Designing a nanobody against a PH domain-containing protein

A tryptophan sits in a loop just beyond a glutamate-rich helix of our target, a PH domain-containing protein from Rhodobacterales. The nanobody lies along that helix and reaches the neighbouring strands. All structures and outcomes here are computed, not measured, with each edit judged by how a model rates the predicted interface.

Target: MEKFNFIVDVMNNGPIERMESFVHEEFLFFKEYGMQDRGEWLSEIRELVEGDWQFKEPNLVAENEDVLVFNHIVLDDGQKFRVTAVNFSKDGQTWRLSTHRTLIKD

Starting nanobody: QVQLVQSGGGLVQAGGSLRLSCAASVRSFSIYELGWYRQAPGKQRELVADIDSYGDTNYADSGKGRFTISRDNAKNTVYLQMNRLKPEDTAVYYCHAELEAADAYRAWGQGTQVTVSS

Here is the predicted structure of the unmutated complex.
Amino acid sequence: MEKFNFIVDVMNNGPIERMESFVHEEFLFFKEYGMQDRGEWLSEIRELVEGDWQFKEPNLVAENEDVLVFNHIVLDDGQKFRVTAVNFSKDGQTWRLSTHRTLIKD
Amino acid sequence: QVQLVQSGGGLVQAGGSLRLSCAASVRSFSIYELGWYRQAPGKQRELVADIDSYGDTNYADSGKGRFTISRDNAKNTVYLQMNRLKPEDTAVYYCHAELEAADAYRAWGQGTQVTVSS
Repeated sequence: MEKFNFIVDVMNNGPIERMESFVHEEFLFFKEYGMQDRGEWLSEIRELVEGDWQFKEPNLVAENEDVLVFNHIVLDDGQKFRVTAVNFSKDGQTWRLSTHRTLIKD
Repeated sequence: QVQLVQSGGGLVQAGGSLRLSCAASVRSFSIYELGWYRQAPGKQRELVADIDSYGDTNYADSGKGRFTISRDNAKNTVYLQMNRLKPEDTAVYYCHAELEAADAYRAWGQGTQVTVSS
């Protein structure tokens, strides 16, 4: 619960500096067709946090000291997607992140 | 927070040129992936061109060689230069801005009509 609640709160309410201390120096974000390092990822996340980003329907799937899995809803060009985020921890910090989206038909 | 305001469309004869502009209200314009899409009546919205945060461009076959996308990060603006226009280019043109970390977070401009008469 602790990591999930923290991530949702920082992304929705900021300030982004709370996220910066939580993200491991070796952090990588993996996408199907590429990846971002810590600096690239945080630069984009800052733009979202300092803008109007809000998680829609964030839902915890699993959490322990090593892993956090949650999903949330994204709207893209009139279509609804469920995005699943998988986070791995190292030294108490988020170390690896991957996301996968699936179209919501119903 | 992200607002995209388009300008530069209109009516032009075949063979003519237009430049579309899209100004963004964002803090860090340089990190966005930007692009232009178009939608003709009764058709799906299709990619025309995009440009990433590193300046690398990609073009759909329909406009390749005739269309040039560019960005001016100092003015928070993305452009589409369209040359040698054909009646088939008639559509509503939309700019978009995207951040990859948000898993396809997109903002869309209001749309600009381009009409190419024969």

Numbering is sequential along each chain, not an antibody scheme. Every edit is made to the parent, the best nanobody so far, and is carried forward only if the variant ranks higher.

Trial 1. What happens if we change leucine 99 to valine in CDR3? Prediction: binding is greatly reduced. Leu99 rests against the target's Glu44, Glu47 and Leu48, whereas the variant cannot be placed reliably. Valine is also hydrophobic, but its shorter, differently branched side chain probably fits this stretch of helix poorly.

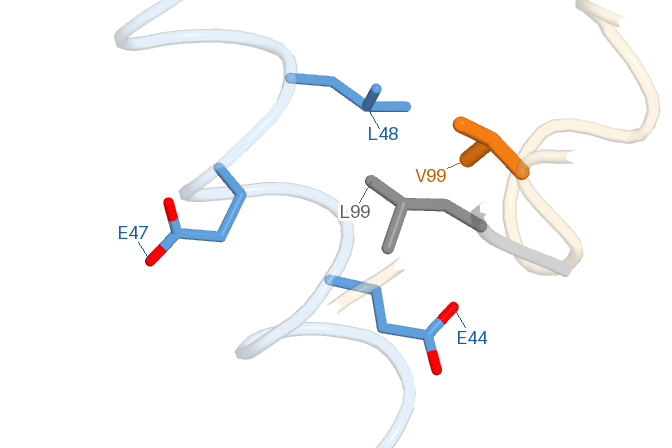
Leucine 99 to valine beside Glu44, Glu47 and Leu48, with the old side chain gray, the new one orange and target residues blue. Each close-up shows one of several predicted models, with close polar atoms joined by dashes; the text counts only contacts that most of the models share.

Trial 2. How does CDR1 take serine 28 to proline with tyrosine 32 to asparagine? Prediction: the variant ranks far lower. Ser28 only grazes the target's Glu47, while Tyr32 both lies against it and hydrogen-bonds to it. No convincing complex remains, which could reflect the missing ring or proline's constraint on the loop.

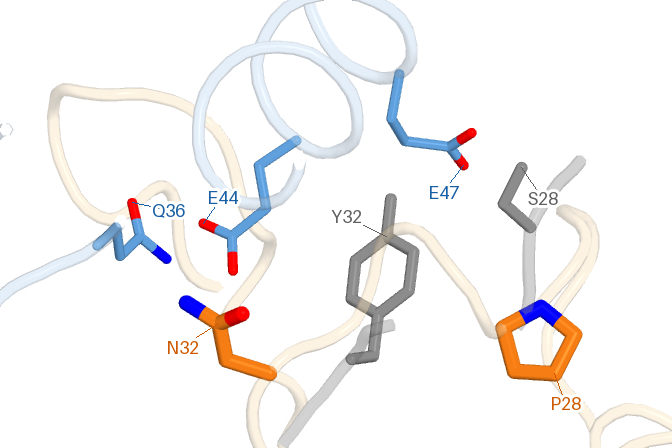
Serine 28 to proline and tyrosine 32 to asparagine, overlaid on the parent's pose near target Gln36, Glu44 and Glu47.

Trial 3. What about valine 26 to alanine in CDR1 and tyrosine 105 to histidine in CDR3? Prediction: binding is essentially unchanged. Position 26 gives up a faint touch on the target's Glu47. His105 keeps tyrosine's contact with target Leu48 but loses Trp53, suggesting that a smaller ring can serve. The parent stays.

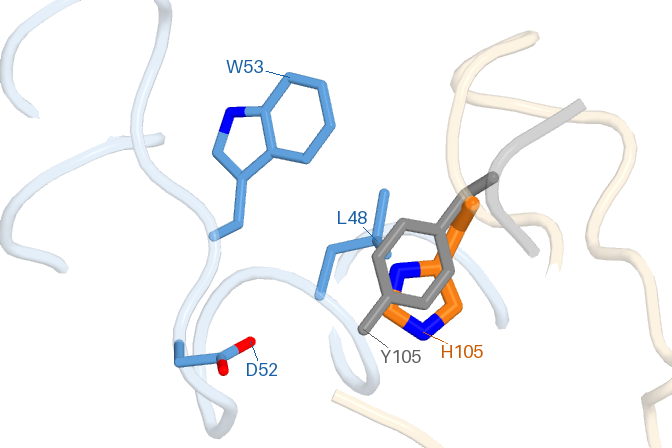
Tyrosine 105 to histidine beside target Leu48, Asp52 and Trp53.

Trial 4. Suppose we pair tyrosine 32 to aspartate with tyrosine 105 to phenylalanine? Prediction: this is expected to be a much weaker binder. The tyrosines met the target at Glu47 and at Leu48 and Trp53, respectively, and the model now finds no dependable arrangement. Since position 105 tolerated histidine, losing Tyr32 is the likelier cause, though it is not tested alone.

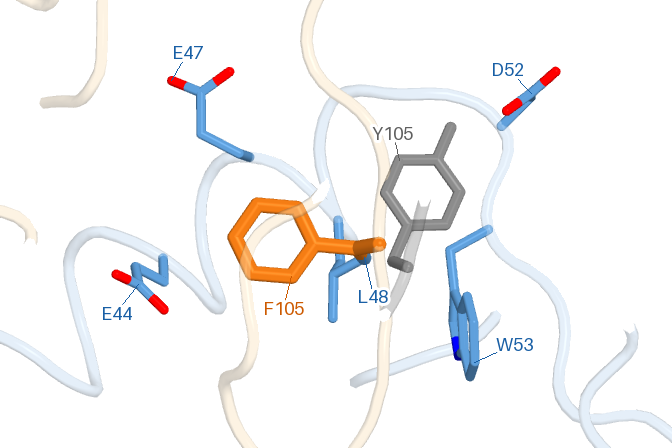
Tyrosine 105 to phenylalanine, with target Leu48, Asp52 and Trp53 among the residues drawn.

Trial 5. What does tyrosine 54 to phenylalanine do in CDR2? Prediction: the edit is neutral. Removing the hydroxyl removes a hydrogen bond to the target's Glu40, which the ring now merely brushes. That bond seems to contribute little, perhaps because water can replace it. We keep the parent.

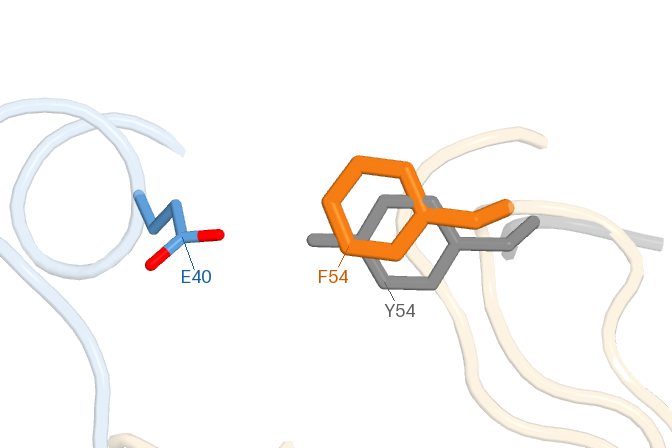
Tyrosine 54 to phenylalanine beside target Glu40.

Trial 6. And next door, serine 53 to lysine? Prediction: binding is improved. The serine had no lasting contact, but lysine forms a salt bridge with the target's Glu44. A long, positive side chain plausibly suits this acidic helix. This variant becomes the parent.

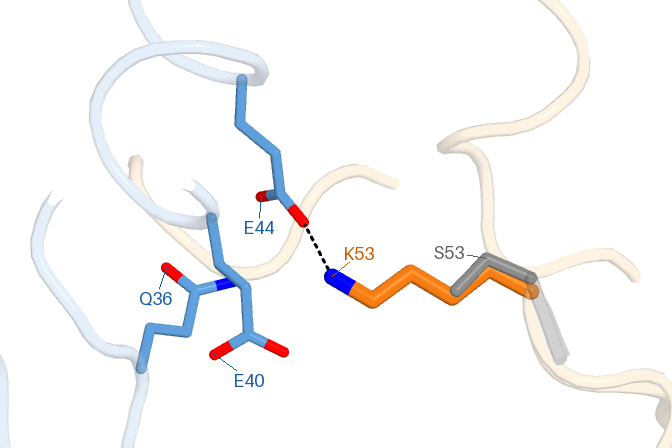
Serine 53 to lysine near target Gln36, Glu40 and Glu44.

Trial 7. What follows from leucine 99 to histidine? Prediction: the edit is strongly deleterious. Leucine's seat on the target's Glu44, Glu47 and Leu48 gives way to an uncertain pose. With both valine and a polar ring faring badly, the site appears to need leucine's shape as well as its hydrophobicity.

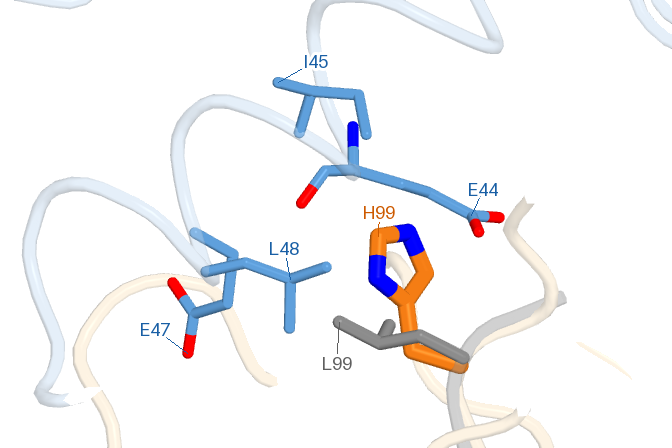
Leucine 99 to histidine, overlaid on the parent's pose beside target Glu44, Ile45, Glu47 and Leu48.

Trial 8. How about alanine 101 to phenylalanine in CDR3? Prediction: it ranks far below the parent. The binder's Ala101 nestles against target Trp41, Glu44 and Ile45, with a backbone hydrogen bond to Glu44. The variant has no settled position, probably because there is little room beyond a methyl group.

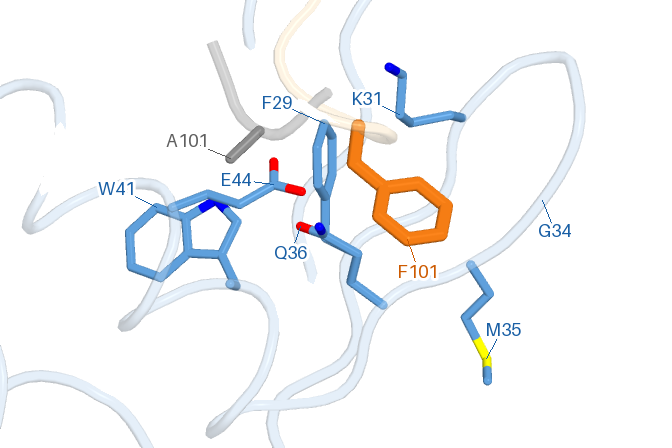
Alanine 101 to phenylalanine among target residues including Phe29, Gln36, Trp41 and Glu44.

Trial 9. What if we combine isoleucine 31 to asparagine, leucine 99 to arginine and tyrosine 105 to isoleucine? Prediction: binding falls sharply. The binder's Ile31 lay on target Glu44 and Glu47, Leu99 on those and Leu48, and Tyr105 on Leu48 and Trp53. No credible pose survives. Losing Leu99 might suffice to explain this, even with a positive replacement near glutamates, but the edits cannot be separated.

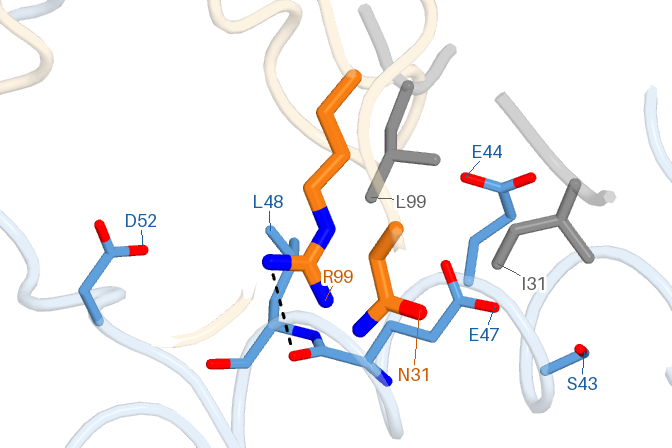
Leucine 99 to arginine and isoleucine 31 to asparagine near target Ser43, Glu44, Glu47 and Leu48.

Trial 10. Where do serine 28 to threonine, isoleucine 31 to methionine and aspartate 103 to serine take us? Prediction: a far weaker binder is expected. In this parent, Ser28 hydrogen-bonds to target Glu47, Ile31 leans on the helix, and Asp103 touches target Thr99. The model cannot confidently dock the variant, and the contacts do not reveal which edit is responsible.

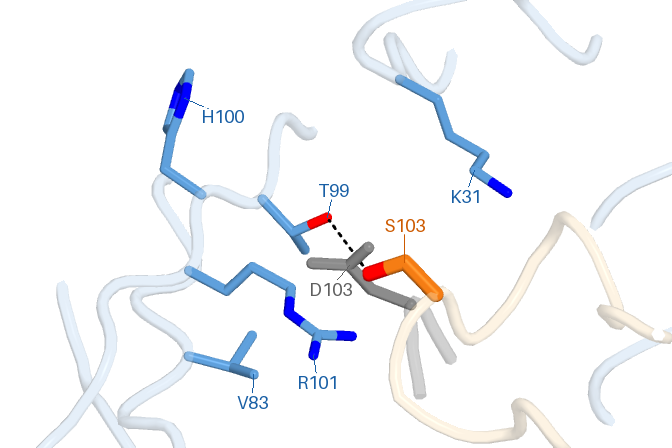
Aspartate 103 to serine near target Lys31, Val83, Thr99 and Arg101.

Trial 11. What comes of glutamate 100 to isoleucine with alanine 104 to glycine, both in CDR3? Prediction: the pair is beneficial. Ile100 keeps the backbone hydrogen bond to target Glu44, adds one to Lys31 and rests on Gln36. Gly104 trades packing on target Val74 for light touches around it. Elsewhere, CDR1 loses backbone bonds to Glu47, and the binder's Arg106 replaces its Arg45 as partner to target Asp77. Shedding negative charge near an acidic helix may help, as may a more flexible loop. Both edits join the parent.

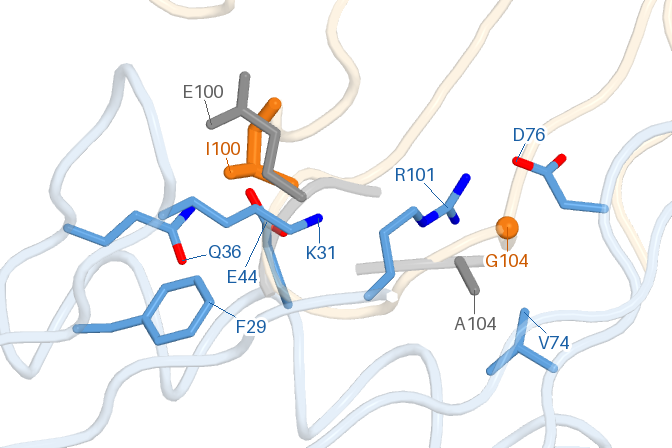
Glutamate 100 to isoleucine and alanine 104 to glycine near target Lys31, Gln36, Glu44 and Val74.

Trial 12. Now lysine 53 to serine, tyrosine 54 to aspartate and alanine 102 to glycine? Prediction: binding is reduced. CDR2 lets go of the target's Glu40 and Glu44, and Gly102 only skims Leu48 and Trp53, which alanine pressed against. The binder's Tyr105 gains a hydrogen bond to target Asp52, but Arg106 loses Asp77. Undoing the Lys53 salt bridge probably contributes, given trial 6.

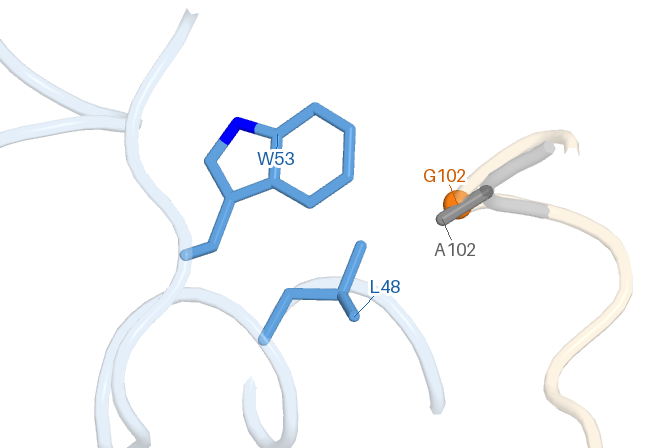
Alanine 102 to glycine beside target Leu48 and Trp53.

Trial 13. How do arginine 27 to glutamate, tyrosine 32 to glutamate and tyrosine 105 to leucine fare? Prediction: together they are highly deleterious. Arg27 lightly touched the target's Glu47 and Glu50, Tyr32 held Glu47, and Tyr105 covered Leu48 and Trp53. The pose is now unreliable. Losing Tyr32 is again a suspect, and acids facing an acidic helix may add repulsion.

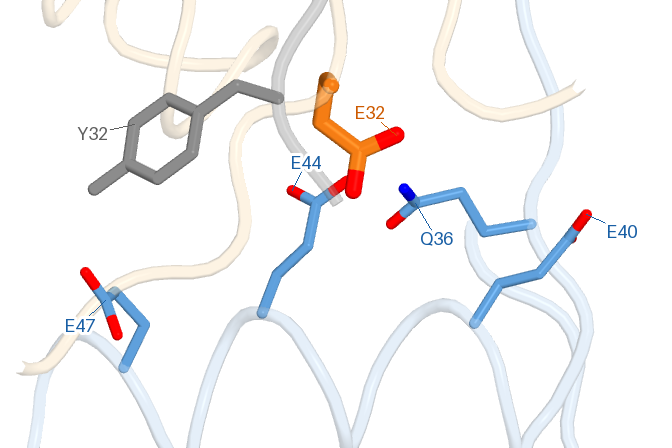
Tyrosine 32 to glutamate, overlaid on the parent's pose near target Glu40, Glu44 and Glu47.

Trial 14. What of serine 28 to phenylalanine, tyrosine 32 to arginine and glycine 104 to phenylalanine? Prediction: the variant ranks much lower. Both hydrogen-bonding side chains at target Glu47 are replaced, a bulky ring enters near Val74, and no trustworthy complex emerges. Neutral, negative and positive replacements for Tyr32 have all accompanied steep drops, pointing to tyrosine itself over charge, although other edits were always present.

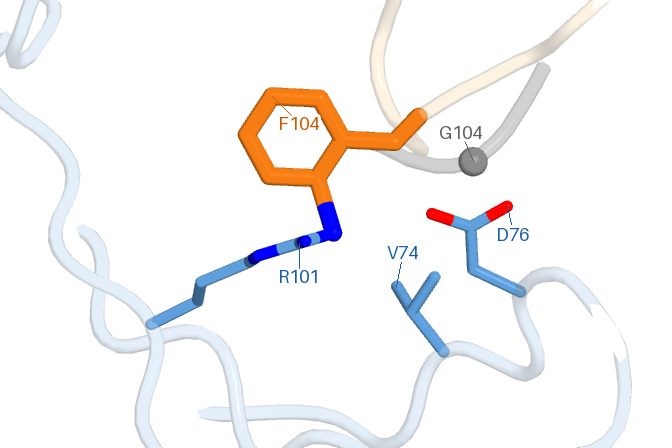
Glycine 104 to phenylalanine near target Val74, Asp76 and Arg101.

Trial 15. What results from isoleucine 100 to leucine with glycine 104 to proline? Prediction: binding is greatly reduced. Leu100 keeps its backbone bonds but shifts from target Gln36 to Tyr33, while Pro104 settles on Val74 and Asp76. The binder's Glu98 gains a salt bridge to target Lys31, but Asp103 leaves Val83, and Arg106 loses Asp77 and approaches the like-charged target Arg101. The rearranged loop may therefore be a poorer electrostatic match.

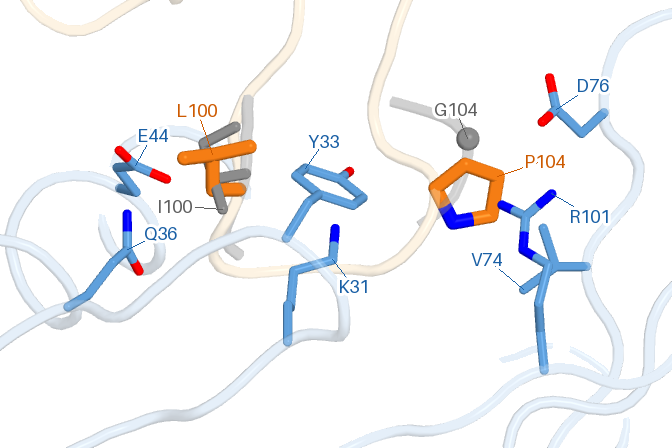
Isoleucine 100 to leucine and glycine 104 to proline near target Tyr33, Gln36, Val74 and Asp76.

Trial 16. What about serine 28 to methionine, glutamate 98 to glutamine and alanine 102 to glycine? Prediction: this is expected to be a stronger binder. Met28 gives up a hydrogen bond to target Glu47, position 98 has no steady contact before or after, and Gly102 eases off Leu48 and Trp53. The binder's Ala101 gains packing on target Ile45. These contacts hardly explain the gain, though removing a negative charge may help. All three edits are carried forward.

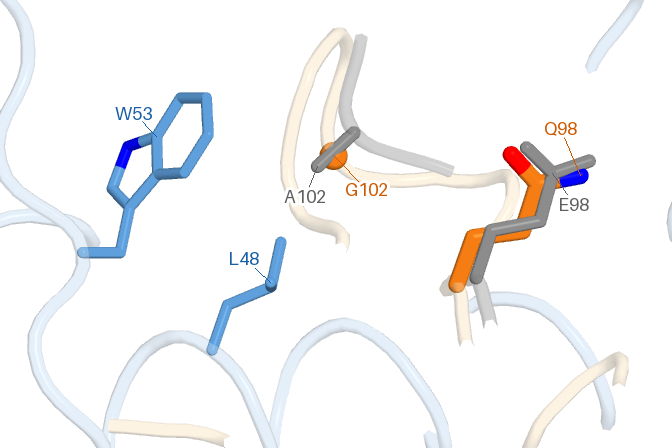
Alanine 102 to glycine and glutamate 98 to glutamine, with target Leu48 and Trp53.

Trial 17. What happens with alanine 101 to asparagine? Prediction: it ranks far lower. Asn101 keeps alanine's contacts, reaches target Phe29 and adds hydrogen bonds to Gln36, Trp41 and Glu44. Meanwhile the binder's Lys53 gains a salt bridge to Glu40, but Arg27 loses Glu50 and Arg106 loses Asp77. As with phenylalanine, a larger side chain may crowd this spot, and extra hydrogen bonds need not compensate.

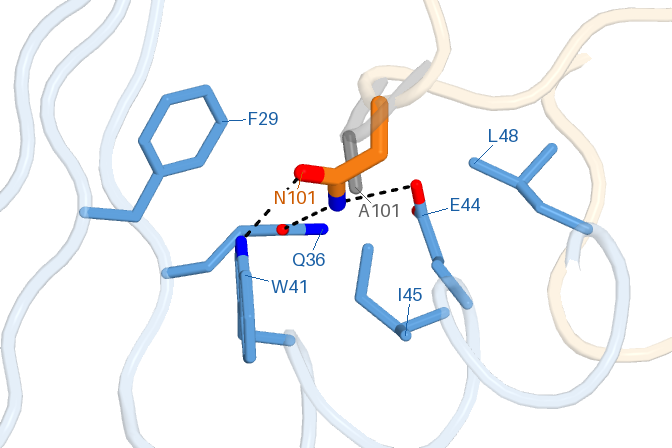
Alanine 101 to asparagine among target Phe29, Gln36, Trp41, Glu44 and Ile45.

The best design comes from trial 16 and includes the edits of trials 6 and 11. It ranks far above the starting nanobody, with a confidently predicted interface.

Final nanobody: QVQLVQSGGGLVQAGGSLRLSCAASVRMFSIYELGWYRQAPGKQRELVADIDKYGDTNYADSGKGRFTISRDNAKNTVYLQMNRLKPEDTAVYYCHAQLIAGDGYRAWGQGTQVTVSS

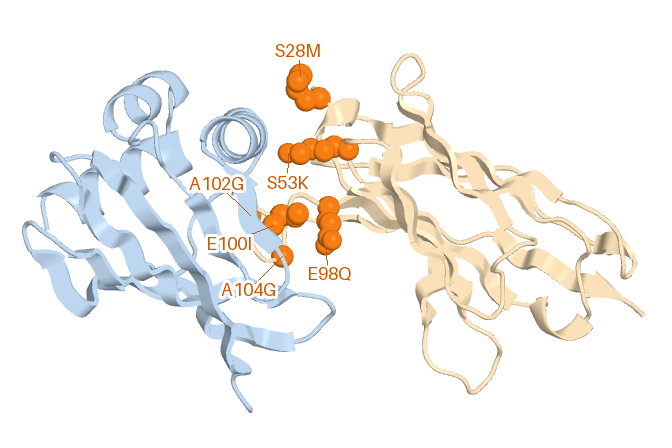
The final complex, with the target pale blue, the binder pale orange and side chains that differ from the start as orange spheres.

So what does this target want? The predictions favor leucine at binder position 99, against target Glu44, Glu47 and Leu48, a small alanine at 101, against Glu44 and Ile45, and lysine at 53, pairing with Glu44. On evidence from combined edits, they also favor Tyr32 against target Glu47, Ile100 against Gln36, and glycines at 102 and 104. A ring at 105 covers target Leu48, while the hydroxyl at 54 appears optional. In the final model, the binder's Asp103 pairs with target Lys31 and Arg101, and its Arg106 with Asp76 and Asp77. The predictions argue against replacing Leu99 or enlarging Ala101 and, less firmly, against losing Tyr32, putting phenylalanine or proline at 104, or adding acids opposite the helix.